Engineer: How does an antibody grip a mostly helical surface where leucines and a methionine lie among polar side chains? It has to cover the nonpolar patches without stranding polar groups away from water. The target is a phage tail assembly protein from an Anaerolineales bacterium, possibly just one domain of it.

Target: MHQEYEFQLPCGFYDELGQLHQFGRMRLATALDEMESLTNAQQQGNLNLLPALLLSRVITQLGPFAGVDGYMLQQLYAADVAYLSDLYLRLNSPENLQLQTTCPQCQVSYQVEVISR

Starting antibody Fv: VH: DVQLQESGPSLVKPSQTLSLTCSVTGDSIFLDIYSWIRKFPGNRLEYMGYVFFSGNAYYNPSLKSRISITRDTSKNQYYLDLNSVTTEDTATYYCANVIKMYWGQGTLVTVSA VL: DIVLTQSPATLSVTPGNSVSLSCRASQSISDDLHWYQQKSHESPRLLIKYASTRESGIPSRFRGRGRGTRFRLSINSVETEDFGMYFCQQDYGTTWTFGGGTKLEIK

Backbone model:
Amino acid sequence: MHQEYEFQLPCGFYDELGQLHQFGRMRLATALDEMESLTNAQQQGNLNLLPALLLSRVITQLGPFAGVDGYMLQQLYAADVAYLSDLYLRLNSPENLQLQTTCPQCQVSYQVEVISR
Amino acid sequence: DVQLQESGPSLVKPSQTLSLTCSVTGDSIFLDIYSWIRKFPGNRLEYMGYVFFSGNAYYNPSLKSRISITRDTSKNQYYLDLNSVTTEDTATYYCANVIKMYWGQGTLVTVSA
Amino acid sequence: DIVLTQSPATLSVTPGNSVSLSCRASQSISDDLHWYQQKSHESPRLLIKYASTRESGIPSRFRGRGRGTRFRLSINSVETEDFGMYFCQQDYGTTWTFGGGTKLEIK
């Protein structure tokens, strides 16, 4: 069972009904996620795909969607992609994970503060 | 522009641990992988290992018992520790960004009594 | 380990002439082969990625080709700034390796 973390995109995206979506969930990456994403990028001959491939494996909810693929990530604003990349880094760093687990209430608030830049 | 700068001692005695730092500067929003590579006298290049920003590292099997690659995300720094060095570890050490295939300037480390 | 064998070890050439450098892999690596140039006292510089794609800012006289086990780097009309070491590198496997290098020197 993977722990999931809620997030709020800086910009967000609009659905076909004009509703703005900014909220989602991300789980921690596993070693398998990282190695398979690297292998996938290599097989496609483009290592620049790696960030999108990693994020697509670990984002478990984005607005109304129960997951994302690389195409959906390419449609997001650059600021949202940068935010998600920074969130991934902070959540999956050994240093940051230790800080995030020291207080259940601070863990929730701390994750928001760390993500804000 | 992302810039990479290696730093650390230029001389290490046999049996000691070689410790190097790669400092990453510039505006980067990418999820990146960083590696350590060394060039021996005689122009042979060797990948030592690479680390994801999660901290998961993958090492050249020839070094696995002696090597550690770690990082500090708050300082945007990547570290190489190579234990129990010998004169055969004398080389120029580089850090590199794996995705963009961009290298630092390199630092010469001599292992000598 | 996937072994990359570069040949020749040394190429002597007069500026203006064309050369071709060879890299052979011990097993198929698809097109996961990259070419670097390294001049004295400098870091390696990426020339060609994925066998044939020139990196931004690399002159068109550099061309790569190959797939599988046999790869070549061509330099048409060699210029004086092209002298130095050339390495091939693969990232197909989990242990990434370099070739032994080809030295390009003035004849």
């Amino acid at each position: 069972m993977h722990q999931e973390y809620e997030f709020q995109l800086p910009c967000g995206f609009y659905d076909e009904l004009g509703q703005l979506h900014q909220f989602g969930r991300m789980r921690l990456a596993t070693a398998l996620d990282e190695m398979e994403s690297l292998t996938n990028a290599q097989q496609q001959g483009n290592l620049n795909l790696l960030p999108a491939l990693l994020l697509s494996r670990v984002i478990t909810q984005l607005g109304p969607f129960a997951g994302v693929d690389g195409y959906m990530l390419q449609q997001l604003y650059a600021a949202d992609v940068a935010y998600l990349s920074d969130l991934y880094l902070r959540l999956n760093s050994p240093e940051n994970l230790q800080l995030q687990t020291t207080c259940p209430q601070c863990q929730v608030s701390y994750q928001v503060e760390v993500i804000s830049r | 522009d992302v810039q990479l700068q290696e730093s650390g001692p230029s001389l290490v005695k046999p049996s000691q641990t070689l410790s190097l730092t790669c400092s990453v500067t510039g505006d980067s929003i990418f999820l990146d992988i960083y590696s350590w590579i060394r060039k021996f006298p005689g122009n042979r290049l060797e990948y030592m290992g690479y680390v994801f920003f999660s901290g998961n590292a993958y090492y050249n099997p020839s070094l696995k018992s002696r090597i550690s690659i770690t990082r500090d995300t708050s300082k945007n720094q990547y570290y190489l520790d190579l234990n129990s060095v010998t004169t055969e570890d004398t080389a120029t050490y580089y850090c590199a960004n794996v995705i963009k295939m961009y290298w630092g300037q390199g630092t010469l480390v001599t292992v000598s009594a | 380990d996937i072994v990359l064998t570069q040949s020749p070890a040394t190429l002597s050439v007069t500026p203006g002439n064309s050369v071709s450098l060879s890299c052979r892999a011990s097993q198929s690596i698809s097109d996961d082969l990259h070419w670097y140039q390294q001049k004295s006292h400098e870091s390696p510089r990426l020339l060609i990625k994925y066998a044939s794609t020139r990196e931004s800012g690399i002159p068109s006289r550099f061309r790569g080709r190959g797939r599988g086990t046999r790869f070549r780097l061509s330099i048409n009309s060699v210029e004086t700034e092209d002298f130095g070491m050339y390495f091939c590198q693969q990232d197909y496997g989990t242990t990434w390796t370099f070739g032994g290098g080809t030295k390009l020197e003035i004849k």

Analyst: Every structure and binding verdict here comes from computation rather than experiment. H: and L: mark the antibody's heavy and light chains, target residues have no prefix, and numbering runs sequentially along each chain. Each variant is built on the best design so far and compared with it.

Engineer: Take H:I33T with H:F53W. In CDR-H1, H:I33 rests on L38 and L50, while H:F53 in CDR-H2 lies against L54, Y88 and L89.

Analyst: The pair is predicted to be deleterious, and no reliable binding pose emerges. Threonine may be too polar for those leucines, or tryptophan too bulky for its space.

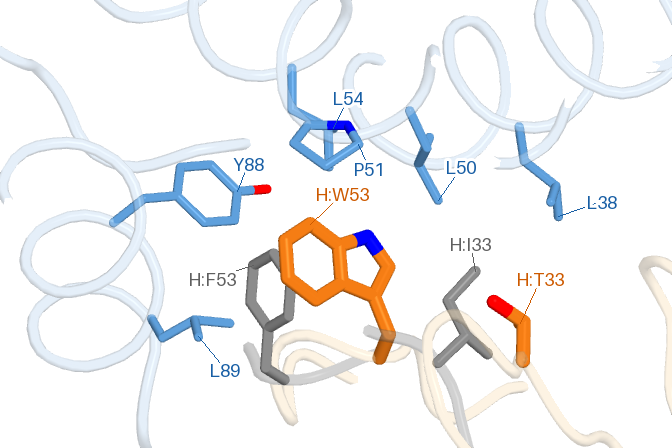
H:F53W and H:I33T near L38, L50, L54, Y88 and L89, with old side chains gray, new ones orange and target residues blue. In every panel, a dashed line is a polar contact in that particular model; some don't hold up in repeat predictions, and the text doesn't count them.

Engineer: What about H:L31M and L:Y50W? H:L31 in CDR-H1 contacts P51, L54, S85 and Y88. L:Y50 in CDR-L2 touches G45 and hydrogen-bonds to the L47 backbone.

Analyst: This is computed to be unfavorable, with an uncertain pose. Methionine may fit less snugly than branched leucine, and tryptophan needs more room than tyrosine, but their effects cannot be separated.

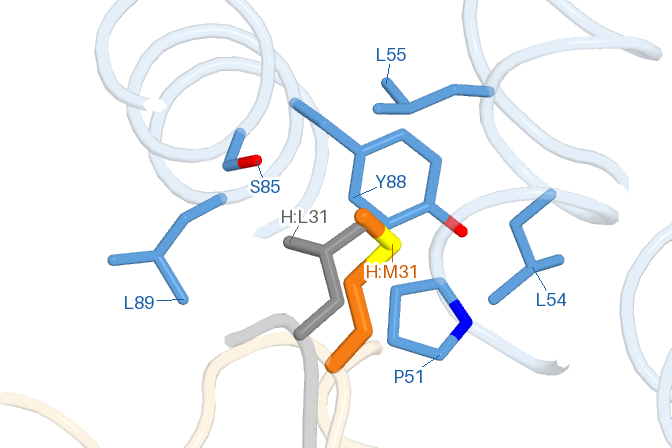
H:L31M among P51, L54, L55, S85, Y88 and L89.

Engineer: Suppose that tyrosine shrinks instead, as L:Y50S, along with L:T94P. L:T94 in CDR-L3 only grazes M35.

Analyst: That is also predicted to be deleterious. With no dependable pose, the cause is unclear, though proline could distort CDR-L3.

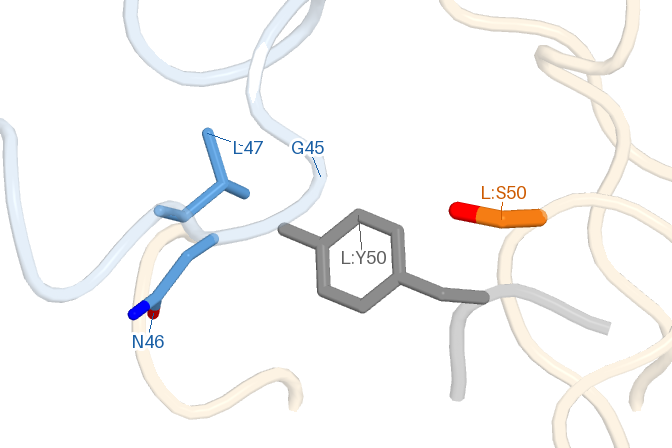
L:Y50S beside G45, N46 and L47.

Engineer: How do H:Y58F and L:D91M fare? H:Y58 in CDR-H2 leans on M35, and L:D91 in CDR-L3 makes a backbone hydrogen bond with Q42.

Analyst: Together they are computed to be favorable, so both carry forward. H:F58 still meets M35 and L:M91 keeps the hydrogen bond, so contacts alone don't explain the gain. Shedding a hydroxyl and a charge may make this surface cheaper to bury.

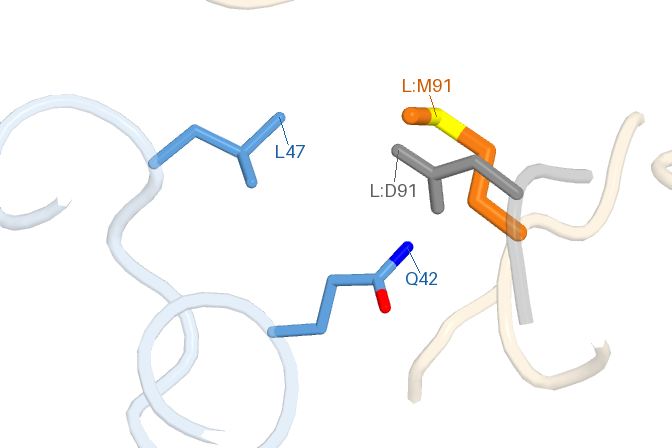
L:D91M next to Q42 and L47.

Engineer: And H:I99F alone? That CDR-H3 isoleucine sits against L47, N48 and L50.

Analyst: It is predicted to be strongly deleterious, leaving no convincing pose. Both residues are hydrophobic, so shape is the likely problem: a broad, rigid ring may not fit where a compact branched chain does.

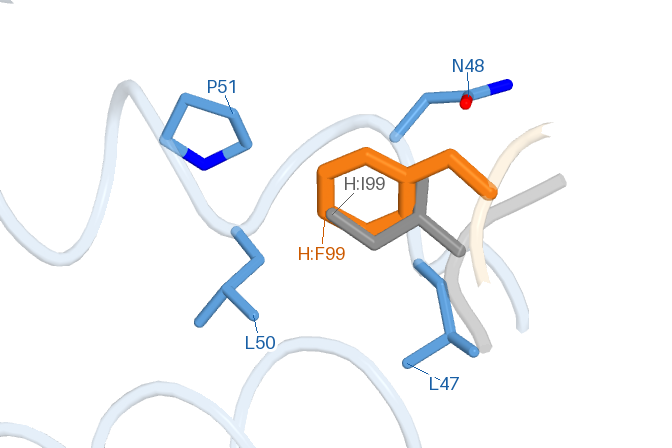
H:I99F amid L47, N48, L50 and P51.

Engineer: Consider H:F58H and L:M91K, replacing the phenylalanine on M35 and the methionine bonded to Q42.

Analyst: The combination is computed to be unfavorable, and the pose is unresolved. Histidine adds polarity and lysine adds charge, either of which may be costly to bury here.

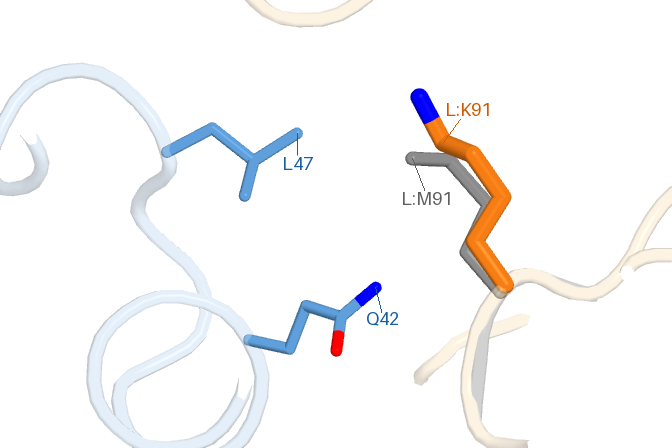
L:M91K near Q42 and L47.

Engineer: Now H:F52L, H:F58Y, H:I99F and L:E55A. H:F52 in CDR-H2 covers E34, M35 and L38, H:F58 touches M35, and H:I99 meets L47, N48 and L50. L:E55 in CDR-L2 has no lasting contact.

Analyst: The set is predicted to be deleterious, without a trustworthy pose. H:I99F could account for that, given its effect alone, so we learn little about the others.

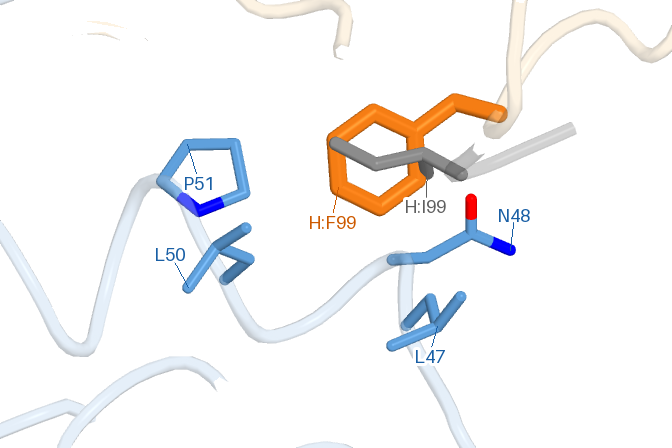
H:I99F with L47, N48, L50 and P51.

Engineer: What if CDR-L3 takes L:T94W and L:W96F? The threonine brushes M35, and the tryptophan packs against L38.

Analyst: That change is computed to be highly unfavorable, and no clear pose forms. The smaller ring may leave L38 partly uncovered, while the new tryptophan may crowd M35.

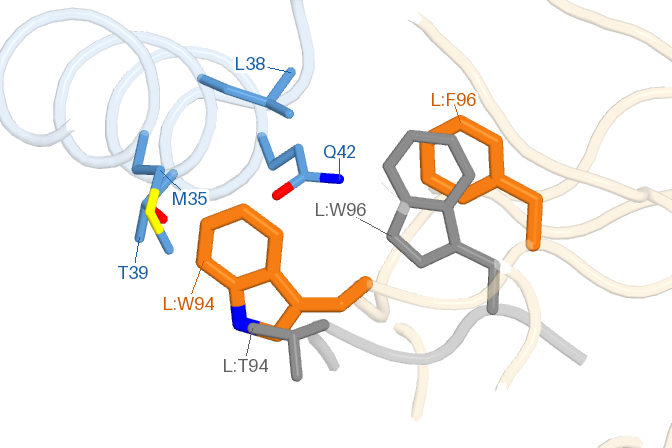
L:T94W and L:W96F facing M35, L38, T39 and Q42.

Engineer: Take H:L31V with H:F52E. The leucine currently reaches P51, L55, S85 and Y88, and the phenylalanine spans E34, M35 and L38.

Analyst: The effect is predicted to be severely deleterious, with no credible pose. Valine has less reach, and glutamate would put a negative charge beside E34 while removing nonpolar cover from M35 and L38. Either could be responsible.

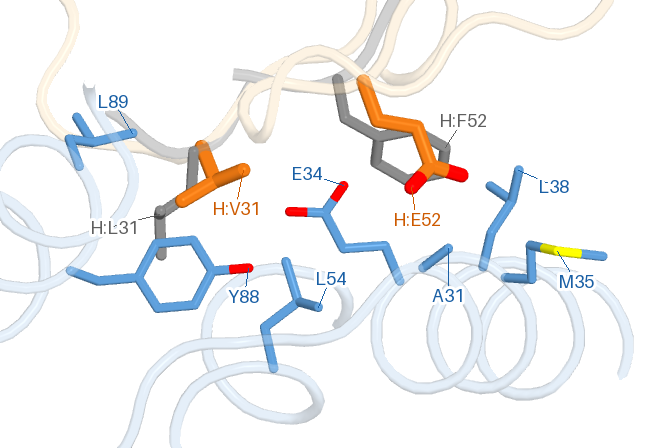
H:L31V and H:F52E near E34, M35, L38, L54, Y88 and L89.

Engineer: What about H:F30P, H:F58I, L:D32E and L:Y50K? H:F30 in CDR-H1 rests on S85, H:F58 on M35 and L:Y50 on G45, while L:D32 in CDR-L1 skims Q42.

Analyst: Overall this is predicted to be neutral, and it is not kept. H:P30 and H:I58 preserve their contacts, and L:E32 lightly touches Q42 and Q43. L:K50 stays on G45 and hydrogen-bonds to the Q42 backbone, but H:I33 loses L38. These positions may be tolerant, or gains and losses may cancel.

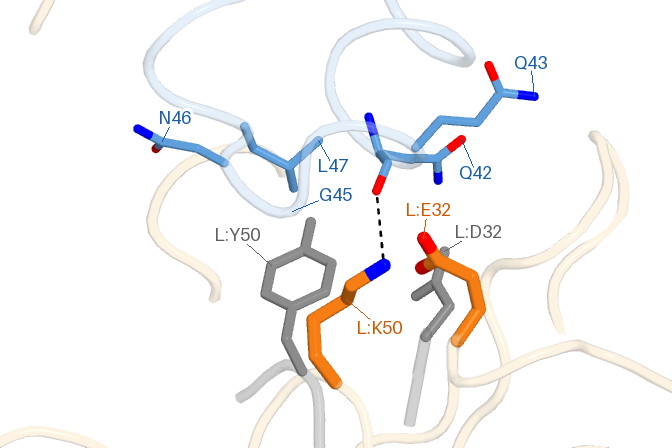
L:Y50K and L:D32E beside Q42, Q43, G45 and L47.

Engineer: Consider H:F52G, H:N56S, L:D32E and L:T94Y. H:F52 covers E34, M35 and L38, and H:N56 in CDR-H2 touches A31. L:D32 and L:T94 just graze Q42 and M35, respectively.

Analyst: This variant is computed to be very unfavorable and has no settled pose. Losing the ring over M35 and L38 is a plausible cause, though nothing isolates it.

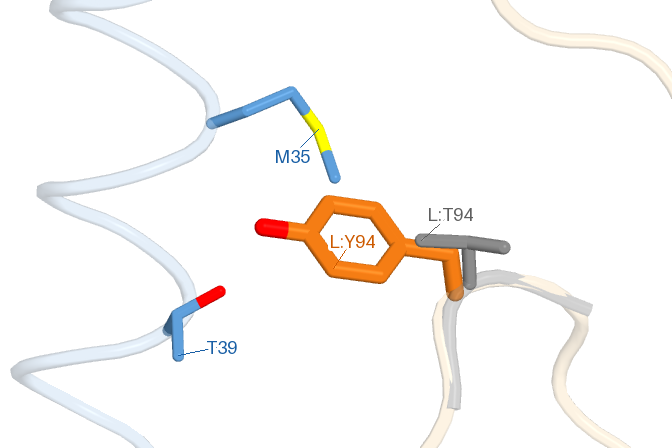
L:T94Y near M35 and T39, with the variant overlaid on the earlier design's pose.

Engineer: And H:F53G alone? It removes the ring lying against L54, Y88 and L89.

Analyst: That mutation is predicted to be strongly beneficial, and it carries forward. H:G53 makes only faint contact with L89 and S93, but H:I99 gains P51, and H:L31 now reaches L54 and L89 too. The ring probably kept its neighbors from seating fully, although glycine may also ease the loop's backbone geometry.

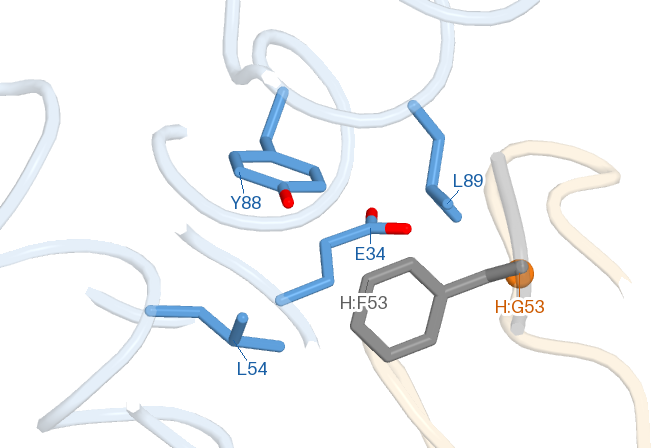
H:F53G with E34, L54, Y88 and L89.

Engineer: How about H:L31Y, H:G53M, H:N56I and L:W96F? H:L31 nestles among P51, L54, L55, S85, Y88 and L89, and H:G53 brushes L89 and S93. H:N56 touches A31 and hydrogen-bonds to E34, while L:W96 covers L38.

Analyst: Together they are computed to be markedly unfavorable, with no reliable pose. Added bulk may crowd the patch around L89, and isoleucine's side chain cannot hydrogen-bond to E34.

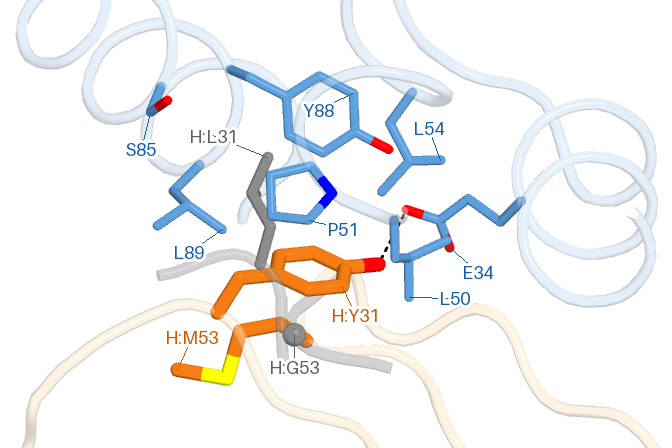
H:L31Y and H:G53M near E34, P51, L54, S85, Y88 and L89.

Engineer: Take H:Y50K, H:S54K, H:K100R and L:Y50L. In CDR-H2, H:Y50 skims M35 and L38, and H:S54 hydrogen-bonds to E34. H:K100 in CDR-H3 hydrogen-bonds to N48, and L:Y50 lies on Q42 and G45.

Analyst: These are predicted to be heavily deleterious, and the pose is in doubt. Lysine might seem a good partner for E34, but it is much longer than serine, and H:K50 would bring charge toward nonpolar residues. Neither explanation is tested separately.

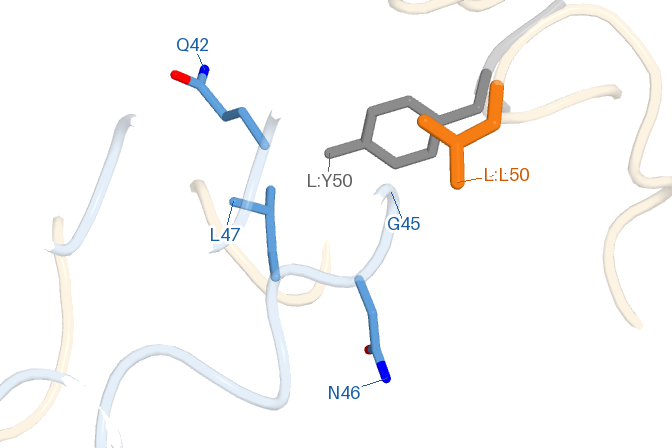
L:Y50L beside Q42, G45, N46 and L47, with the variant overlaid on the earlier design's pose.

Engineer: What about H:I33V, H:K100E, L:Y50G and L:Y92G? H:I33 meets L38 and L50, H:K100 bonds to N48, and L:Y50 touches Q42 and G45. L:Y92 in CDR-L3 has no stable contact.

Analyst: The set is computed to be favorable, and all four are kept. H:V33 only grazes L50, the other three make no persistent contact, and H:S54 picks up N92. Mostly contacts are lost, so they explain little. Trimming bulk may help the antibody settle, but no single mutation can take the credit.

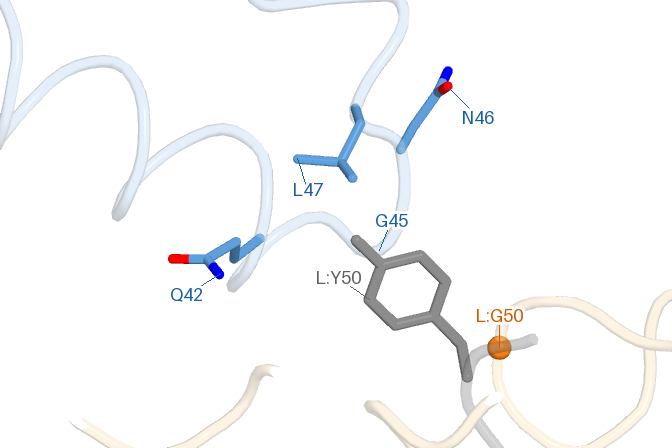
L:Y50G near Q42, G45, N46 and L47.

Engineer: Now H:L31F and L:M91N. The leucine occupies its patch between P51 and L89, while the methionine has the backbone bond with Q42 and also rests on L47.

Analyst: This pair is predicted to be sharply deleterious. H:F31 touches the same residues, and L:N91 keeps the bond but loses L47. H:F58 gains M35, yet H:F52 loses it, H:F30 leaves A82, and framework H:D72 approaches the like-charged E95. The ring may push the interface askew, and asparagine offers less nonpolar surface.

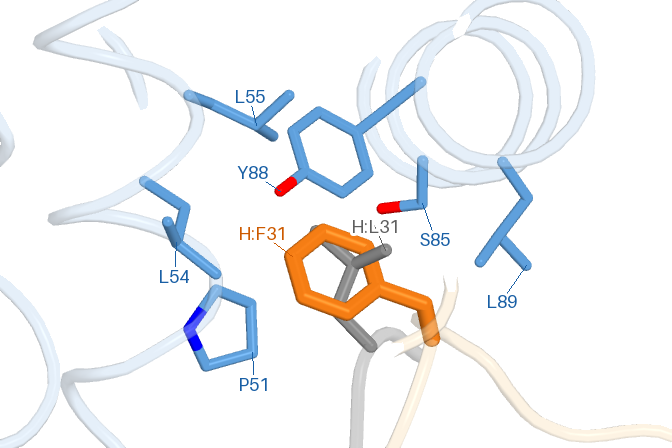
H:L31F among P51, L54, L55, S85, Y88 and L89.

Engineer: And H:G53E by itself? The glycine only brushes L89.

Analyst: It is computed to be strongly unfavorable. H:E53 and framework H:T73 now contact L89, H:L31 loses it, and H:D72 moves near E95. A charged side chain apparently displaces a better-matched leucine, again suggesting that this position needs room.

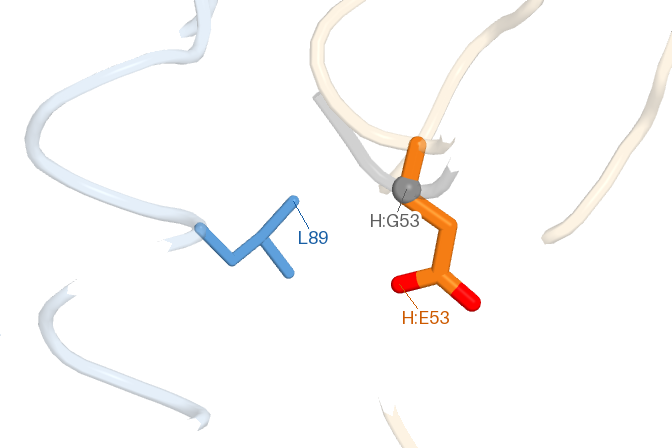
H:G53E next to L89.

Engineer: Consider H:V33A, H:G53Y, L:M91N and L:W96R. H:V33 grazes L50 and H:G53 grazes L89. L:M91 engages Q42 and L47, and L:W96 covers L38.

Analyst: The variant is predicted to be highly deleterious, and the pose shifts. H:A33 meets L38, H:Y53 meets L89, and both L:N91 and L:R96 hydrogen-bond to Q42. H:F52 gains L50 and H:F58 gains M35, but H:L31 loses L55 and S85, and H:F30 loses A82. The new bonds seemingly cannot repay the disturbed packing.

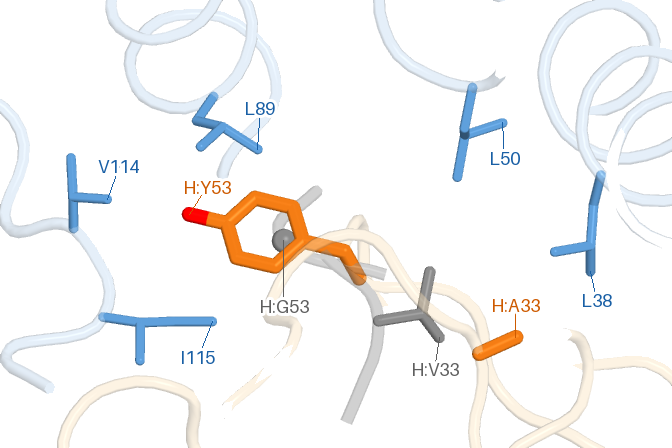
H:G53Y and H:V33A with L38, L50, L89, V114 and I115.

Engineer: Which design is best overall?

Analyst: The one carrying H:I33V, H:F53G, H:Y58F, H:K100E, L:Y50G, L:D91M and L:Y92G. Its predicted binding is far better than the starting design's, and its interface is modelled with confidence.

Final design: VH: DVQLQESGPSLVKPSQTLSLTCSVTGDSIFLDVYSWIRKFPGNRLEYMGYVFGSGNAFYNPSLKSRISITRDTSKNQYYLDLNSVTTEDTATYYCANVIEMYWGQGTLVTVSA VL: DIVLTQSPATLSVTPGNSVSLSCRASQSISDDLHWYQQKSHESPRLLIKGASTRESGIPSRFRGRGRGTRFRLSINSVETEDFGMYFCQQMGGTTWTFGGGTKLEIK

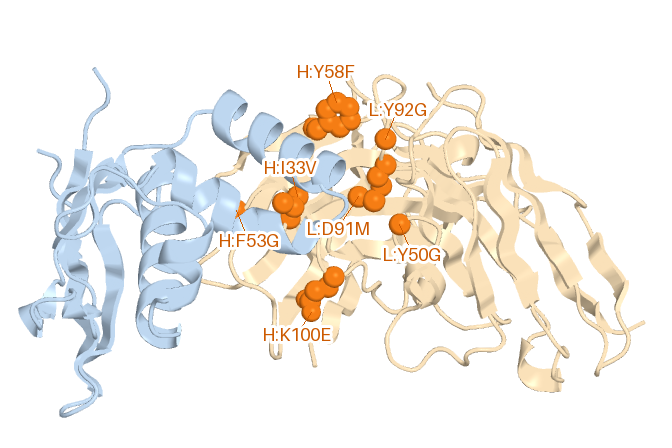
The whole final complex, with the target pale blue, the binder pale orange and side chains that differ from the start as orange spheres.

Engineer: So what does this target want from a binder?

Analyst: The predictions favor compact, branched hydrophobic side chains at two anchors: H:L31 among P51, L54, L55, S85, Y88 and L89, and H:I99 against L47, N48, L50 and P51. Aromatic H:Y50, H:F52 and L:W96 cover the M35 and L38 patch, while H:F30 rests on A82 and S85. Small polar H:S54 and H:N56 hydrogen-bond to E34, and nonpolar L:M91 meets L47 while keeping a backbone bond with Q42.

The clearest single-mutation evidence favors leaving room with H:G53 and avoiding a phenylalanine in place of H:I99. Less certainly, since those mutations come in groups, the predictions disfavor resizing H:L31, shrinking H:F52 or L:W96, and putting charge against the nonpolar patches. They reward a well-seated hydrophobic core more than added contacts.